Editing a nanobody against a Bacteroidaceae acetyltransferase

The target was an acetyltransferase from Bacteroidaceae.

Target sequence: MQKRFNLQPGAIADLPRMQQTFEASVRQMCNRDYTEAQLDAWIGRATPSRWEELLTGDLQFLLAEEEATKALAGFTSINTQGYLHSMFVHPDYQRQGVATLLLNAAEAFARKHDAPSVHSEVSLTAQPFFTAKGYHIIKEQTVNIHPESLQNAVMEKQL

Starting nanobody, numbered sequentially rather than by an antibody scheme: QVQLVETGGGLVQAGGSLRLSCAASGRTSRIMTMAWFRQAPGTEREFVALITTNGKTAYADSVKGRFVISRDNDKNMAYLQMNSLKSEDTAIYYCGAALGNYYYPEEISLSIFYWGQGTQVTVSS

Predicted starting complex, target first:
């Protein structure tokens, strides 16, 4: 049977499974494009206080759960201005339409709030997915995540 | 296609105050973080303060307690209130804007997408 996924809002109670998903995704999917030291820095920035700031700020978190197991397959976050902050799919759920489901939901949220576009700082790893979904690079950049620096790109889609 | 214009610089005596303004125009809906940086002669441009769209702020240690950043999202303005000025605060002050929300000084230094032209602040003893 083909797996089915349900969307639901994320909350602080979901933090442990969101953190596990983020770490697994970064560790297992991004190692083609970043060094181990860069991935360590990226994961290490996600402290408990950082998560609390993200979850209590202006971001709406959206979770994709597998219907049968209730396992978290991925999550995204976006604010009402169309700034998509995060999107991570658990490695066990790759190539099952989870990223597309999450992106469609984030874009619907942005449209609901009359945002003119969605933009995001997109990792080297995720850029091909966003390009396939109609996003264009508007800036390539380097972000300091002590003690490392990581390349990404700001990508944008008009709604 | 965002332009940033700083105003409010000038000459001030040590212990005095200045208020800098940064006006953003153009496609300002992309701007998530606004920040101030400064550069004294012979030094690298250094972070001063940042403010996100939802009002989260961070400051360089050298200015904490003396400088206050604020913003008016409706007017696309950022402000830097500089109090208890010291000679070491003498620099060109630059407004910067980033397309993401950056909550920590170390994240923003290479992430500024738009820069203003700068305004000179000179603190005399």

All structures and binding effects described here were computed, and none were measured.

The first variant carried F113Y in CDR3, and predicted affinity was essentially unchanged. The nanobody's Phe113 had rested against target Ile138 and Lys139. Tyrosine stayed against Lys139 and exchanged the Ile138 packing for a hydrogen bond to that residue's backbone. A hydroxyl gives up bonds to water when it bonds to a protein, so the trade may have been even. The starting sequence remained the template, the design on which the next edit was made.

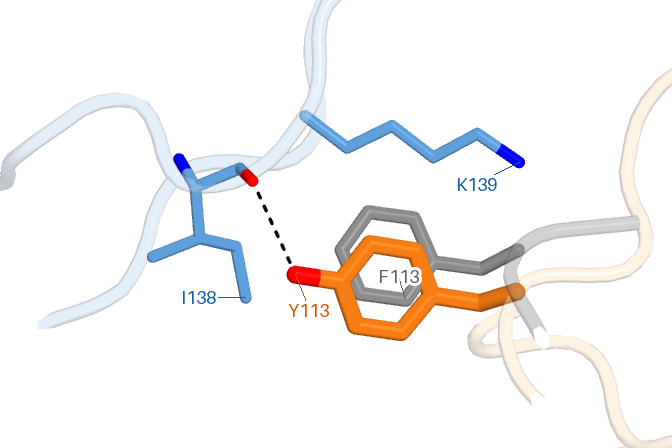
F113Y, with the old side chain in gray, the new one in orange, and target Ile138 and Lys139 in blue. Only one of the repeated predictions is pictured each time, with dashes for its possible hydrogen bonds; the description keeps to bonds found in a majority of the models.

With N101Y, also in CDR3, predicted affinity increased greatly. Asn101 had lain against target Tyr83 and made a backbone hydrogen bond to it. Tyrosine kept both interactions and reached farther, packing against target Asp58 and Leu59 and hydrogen bonding to Asp58 and Asn79. The likely explanation is that this site offered both a surface for a ring and polar partners for a hydroxyl, beyond the reach of asparagine. Other contacts shifted too: the nanobody's Tyr103 met target Leu54, for example, while its Leu99 left target Ile138. This variant became the template.

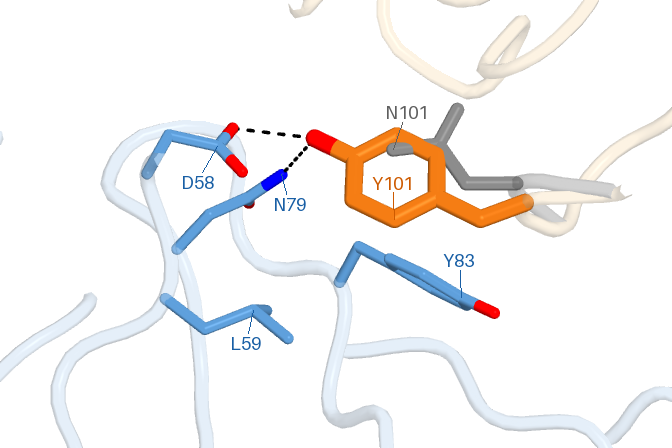
N101Y beside target Asp58, Leu59, Asn79 and Tyr83.

Pairing N54G in CDR2 with L110S in CDR3 gave a better predicted binder. Asn54 had packed against and hydrogen bonded to target Asp58, which glycine only grazed. Leu110 had leaned on target Thr142 and Asn144, whereas serine hydrogen bonded to the backbone of both and stayed against Asn144. A small hydroxyl side chain plausibly suited this exposed backbone better than a greasy one, though glycine may also have relaxed CDR2. Neither edit was tried alone, so the credit could not be divided. Both were carried forward.

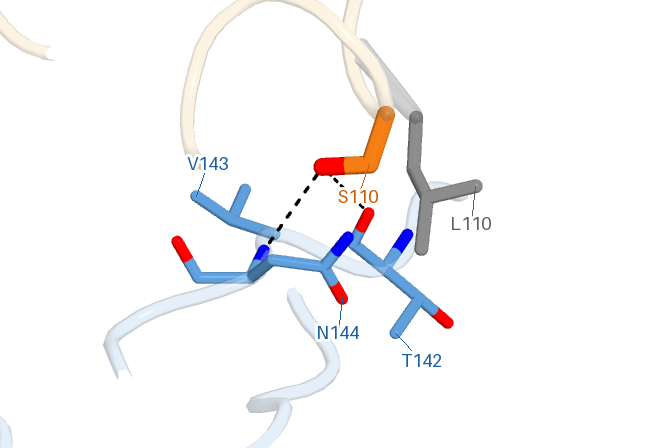
L110S with target Thr142, Val143 and Asn144.

The CDR3 edit E106D was expected to enhance affinity. Glu106 had formed a salt bridge with target Arg45 and touched Asn144. Aspartate preserved those contacts and added a hydrogen bond to the backbone of target His146. Next door, the nanobody's Glu107 gained a backbone-to-backbone hydrogen bond with target Asn144, while its Ser110 met target Val143 and lost the bond to Thr142. Keeping the charge on a side chain one carbon shorter probably let the loop settle closer. E106D joined the template.

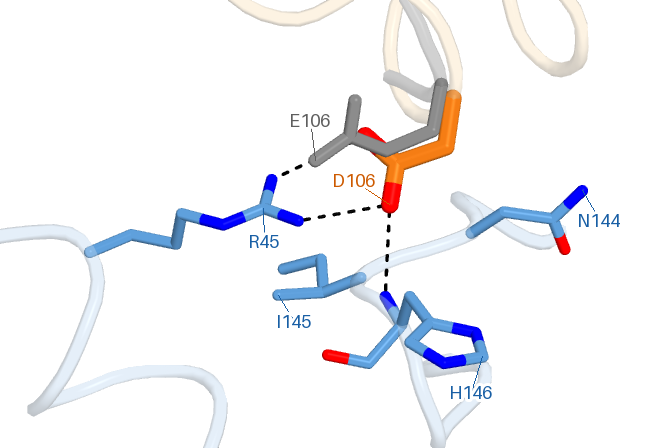
E106D with target Arg45, Asn144, Ile145 and His146.

S110T and I112E, made together in CDR3, produced a poorer predicted binder. Ser110 had fitted against target Val143 and Asn144 and bonded to the Asn144 backbone, but threonine held no lasting contact. Ile112 had made a backbone hydrogen bond to target Lys139, whereas glutamate lay along Gln141, Thr142 and Val143. The nanobody's Ser109 and Ser111 picked up bonds to the target's Thr142 backbone, suggesting that the segment had slid into a less favorable alignment. Either edit could have caused that, and neither was kept.

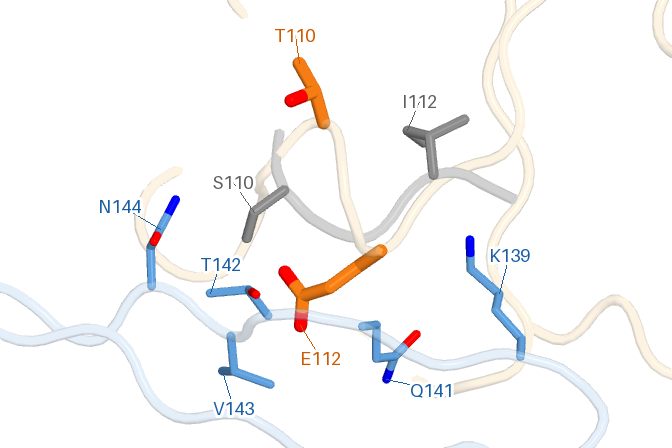
S110T and I112E along target Lys139 and Gln141 through Asn144.

K56R in CDR2 was predicted to be harmless but no help. Lysine and arginine each lay against target Glu53 and formed a salt bridge with it. Arginine also brought its positive charge near target Arg50, and in CDR1 the nanobody's Arg27 lost its links to target Glu156 and Gln158. Those changes apparently cost little. The template retained lysine.

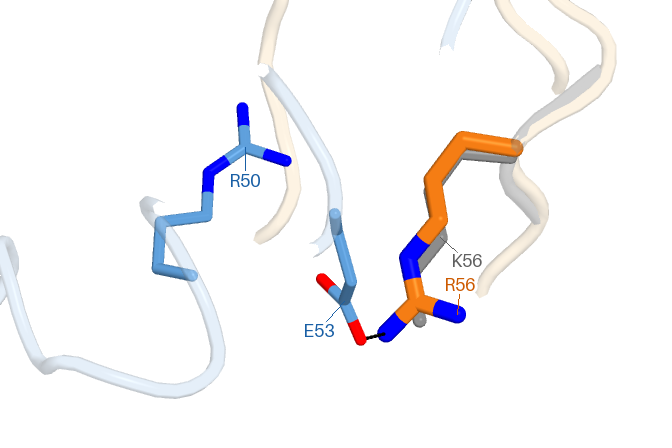
K56R near target Arg50 and Glu53.

A variant combining R30Y in CDR1 with G100D in CDR3 was far less likely to bind, by the model. Arg30 had touched target Ile138 and formed a salt bridge with Glu156. Tyrosine instead lay against His119 and Glu156, with a hydrogen bond to the latter. Gly100 had only skimmed target Tyr83 and Glu121. Aspartate there gained salt bridges to target Arg45 and Arg50 and hydrogen bonds to Tyr83 and His85, but sat close to the negatively charged Glu121. The nanobody's Met32 also came away from target Gln81 and His119. Burying an acid beside another acid may have outweighed the new bonds, although losing Arg30 could have mattered as well. Both edits were dropped.

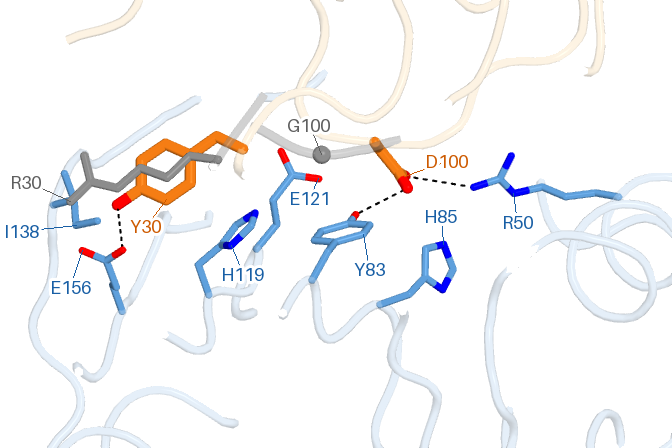
R30Y and G100D among target Arg50, Tyr83, His85, His119, Glu121, Ile138 and Glu156.

Y103D in CDR3 left predicted affinity about where it was. The tyrosine ring had rested on target Arg50 and Leu54. Aspartate replaced that packing with a salt bridge to Arg50, but also approached target Glu53. On a helix carrying both charges, the new attraction may have been offset by repulsion and lost packing. Tyr103 stayed in the template.

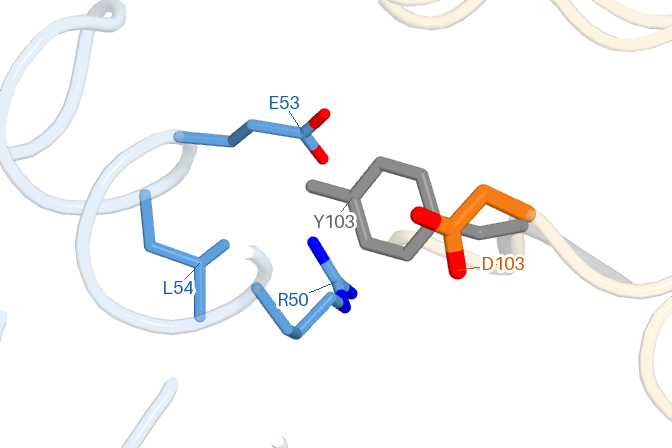
Y103D facing target Arg50, Glu53 and Leu54.

I31F in CDR1 was predicted to be very harmful. Ile31 had made only glancing contact with target Gln81, and phenylalanine found no stable partner, so the direct contacts did not explain the size of the effect. Its neighbors changed, however: the nanobody's Arg27, Arg30 and Met32 lost contacts with target Gln158, Ile138 and His119, respectively. Isoleucine may have supported the shape of CDR1 in a way the larger ring could not. The edit was not kept.

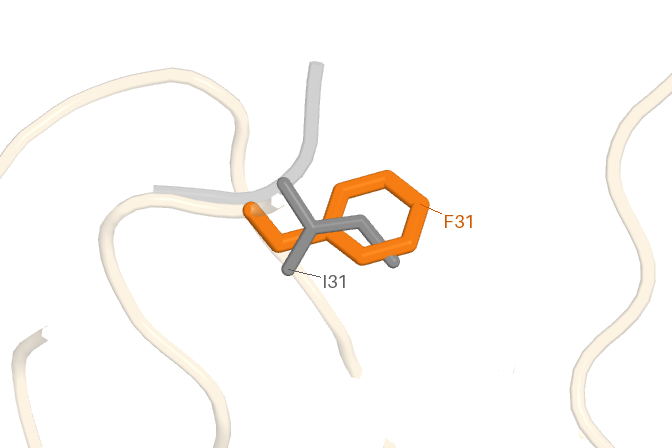
I31F, with no target residue close enough to be drawn.

When R30K in CDR1 was combined with S111D in CDR3, predicted affinity decreased sharply. Lysine preserved arginine's contact with target Ile138 and its salt bridge to Glu156, and added packing against His119 and Glu156. Ser111 had made a backbone hydrogen bond to target Lys139, but aspartate only brushed that strand, and the nanobody's Tyr102 lost its hydrogen bond to target Gln141. The contacts made S111D the more plausible cause, though the pair could not establish it. The template stayed as it was.

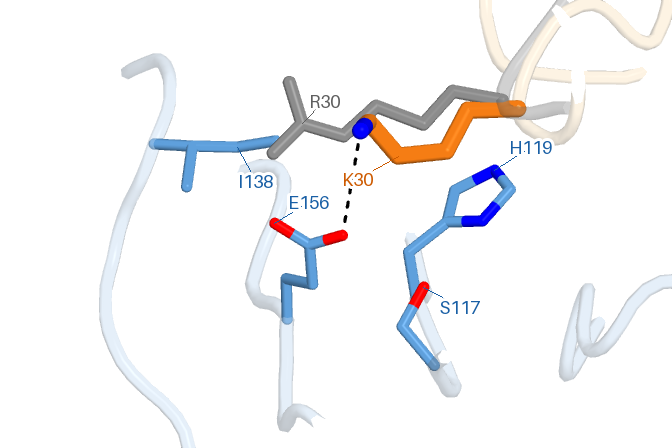
R30K with target Ser117, His119, Ile138 and Glu156.

The CDR1 edit M32Q was expected to have little effect on affinity. Methionine had nestled against target Gln81, Tyr83 and His119. Glutamine, similar in length but polar, stayed against Tyr83 and His119 and hydrogen bonded to Asn79 and Gln81. Meanwhile the nanobody's Tyr101 lost its packing against target Asp58. This partly polar patch seemed to accept either chemistry, and methionine was retained.

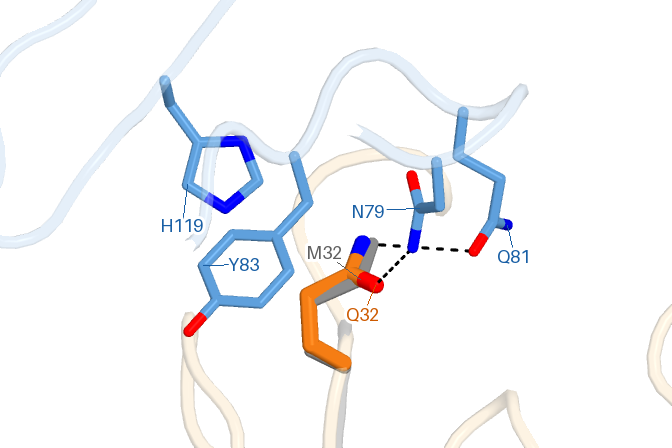
M32Q beside target Asn79, Gln81, Tyr83 and His119.

E107H in CDR3 made a much poorer predicted binder. Glu107 had formed salt bridges with target Arg45 and Arg50, touched Val143 and paired its backbone with that of Asn144. Histidine merely rested against Arg45 and Asn144, and the nanobody's Ser110 lost its packing against target Val143 and Asn144. A mostly neutral ring cannot balance arginines as a carboxylate does, so the edit probably removed an anchor for this part of the loop. Glutamate was kept.

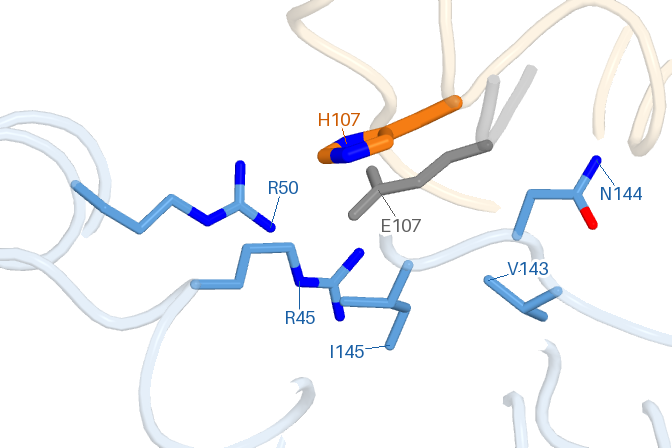
E107H with target Arg45, Arg50, Val143, Asn144 and Ile145.

Y104Q, in the same loop, was expected to reduce affinity. Tyr104 had lain against target Arg45, while glutamine made no persistent contact. The nanobody's Asp106 also lost its salt bridge to Arg45 and its bond to the target's His146 backbone. Aromatic rings pack well against arginine, and this one may have held Arg45 in position for the nearby acid. The template kept tyrosine.

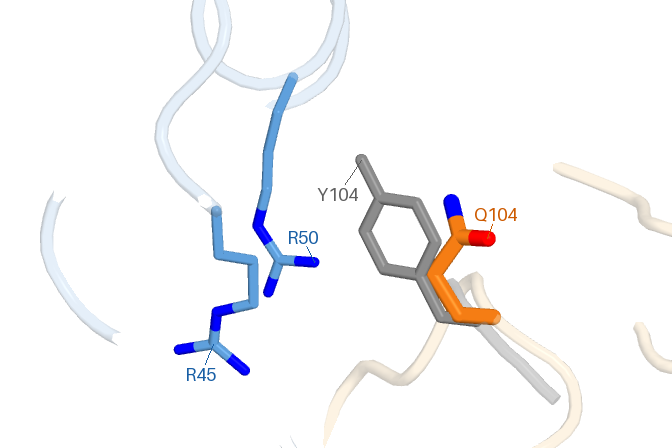
Y104Q near target Arg45 and Arg50.

Y101N restored the starting residue at that CDR3 position, and predicted affinity decreased. Asparagine held on to the packing and backbone hydrogen bond with target Tyr83, but gave up tyrosine's contacts with Asp58, Leu59, Asn79 and His85. The loss was less dramatic than the earlier gain, yet it supported the inference that tyrosine's reach mattered even after other positions had changed. Tyr101 remained.

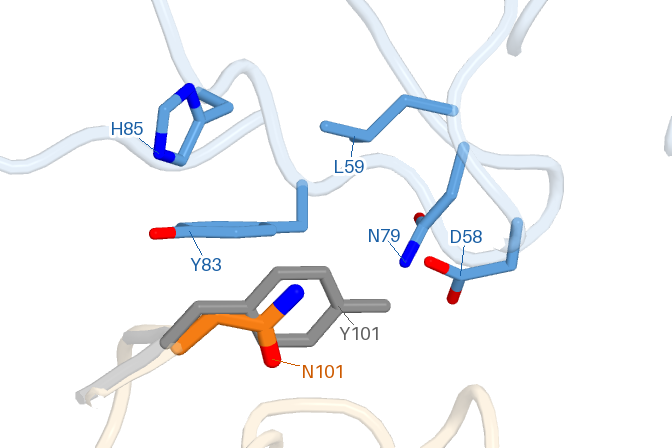
Y101N with target Asp58, Leu59, Asn79, Tyr83 and His85.

With R27H in CDR1, the nanobody was about as likely to bind as the template, by the model. Arg27 had formed a salt bridge with target Glu156 and a hydrogen bond with Gln158, and histidine sustained neither. These looked like dispensable contacts, perhaps because the nanobody's Arg30 also engaged Glu156, and they had vanished in the K56R variant without a clear penalty too. The edit was not adopted.

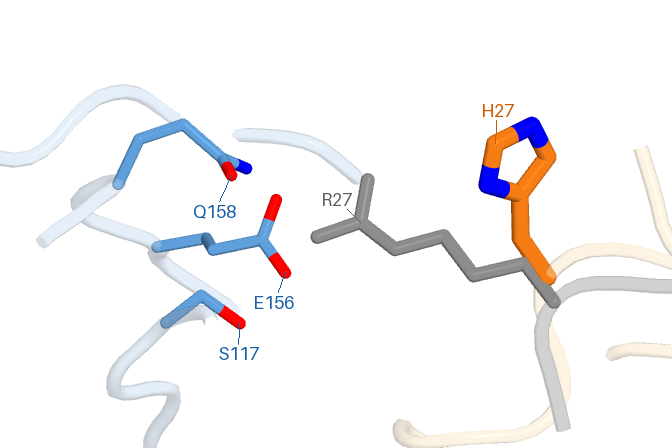
R27H near target Ser117, Glu156 and Gln158.

G100A and S111R, both in CDR3, were together predicted to be strongly harmful. Alanine pressed against target Tyr83 and Glu121, which glycine had scarcely reached. Arginine gave up serine's backbone hydrogen bond to target Lys139 for a salt bridge to Glu121 and contact with Val143. The nanobody's Leu99 and Arg30 also came off target Val154 and Ile138, respectively. Extra bulk at either position may have displaced the loop, but the effects could not be separated. Neither edit was carried forward.

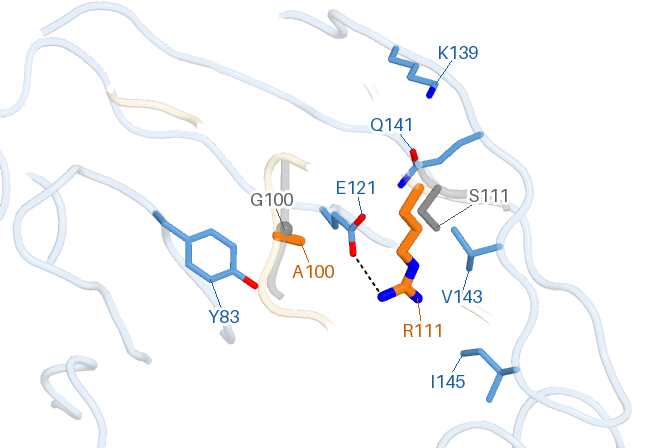
G100A and S111R among target Tyr83, Glu121, Lys139, Gln141, Val143 and Ile145.

The best design overall carried N54G, N101Y, E106D and L110S. It was a far better predicted binder than the starting nanobody, and its interface was modelled with confidence.

Final sequence: QVQLVETGGGLVQAGGSLRLSCAASGRTSRIMTMAWFRQAPGTEREFVALITTGGKTAYADSVKGRFVISRDNDKNMAYLQMNSLKSEDTAIYYCGAALGYYYYPDEISSSIFYWGQGTQVTVSS

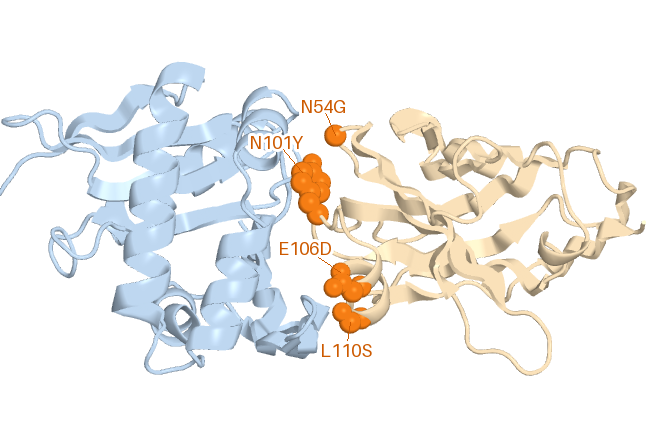
The whole final complex, with the target in pale blue, the nanobody in pale orange, and side chains that differ from the start as orange spheres.

Against this target, the predictions favored an interface carried mainly by CDR3. The clearest preferences were tyrosine at nanobody position 101, reaching from target Tyr83 to Asp58 and Asn79, and glutamate at 107, between target Arg45 and Arg50. Around Arg45 they also favored the ring of the nanobody's Tyr104 and the shorter acid, aspartate, at 106. Serine at 110 appeared to suit the target's backbone near Asn144, though its gain came jointly with glycine at 54. The nanobody's Leu99 and Tyr102 made contacts too, but were never edited.

Nanobody positions 27, 32, 56, 103 and 113 each tolerated the substitution tried, without a predicted gain. The predictions disfavored a bulky ring at 31 and histidine in place of the acid at 107. On the weaker evidence of paired edits, they also favored keeping Arg30, leaving Gly100 and Ser111 small and uncharged, and preserving the backbone bonds from Ser111 and Ile112 to target Lys139. New salt bridges were a poor guide, since none of the edits that introduced one at the edited position came with higher predicted affinity. The favored designs extended the fit of CDR3 while keeping its main anchors in place.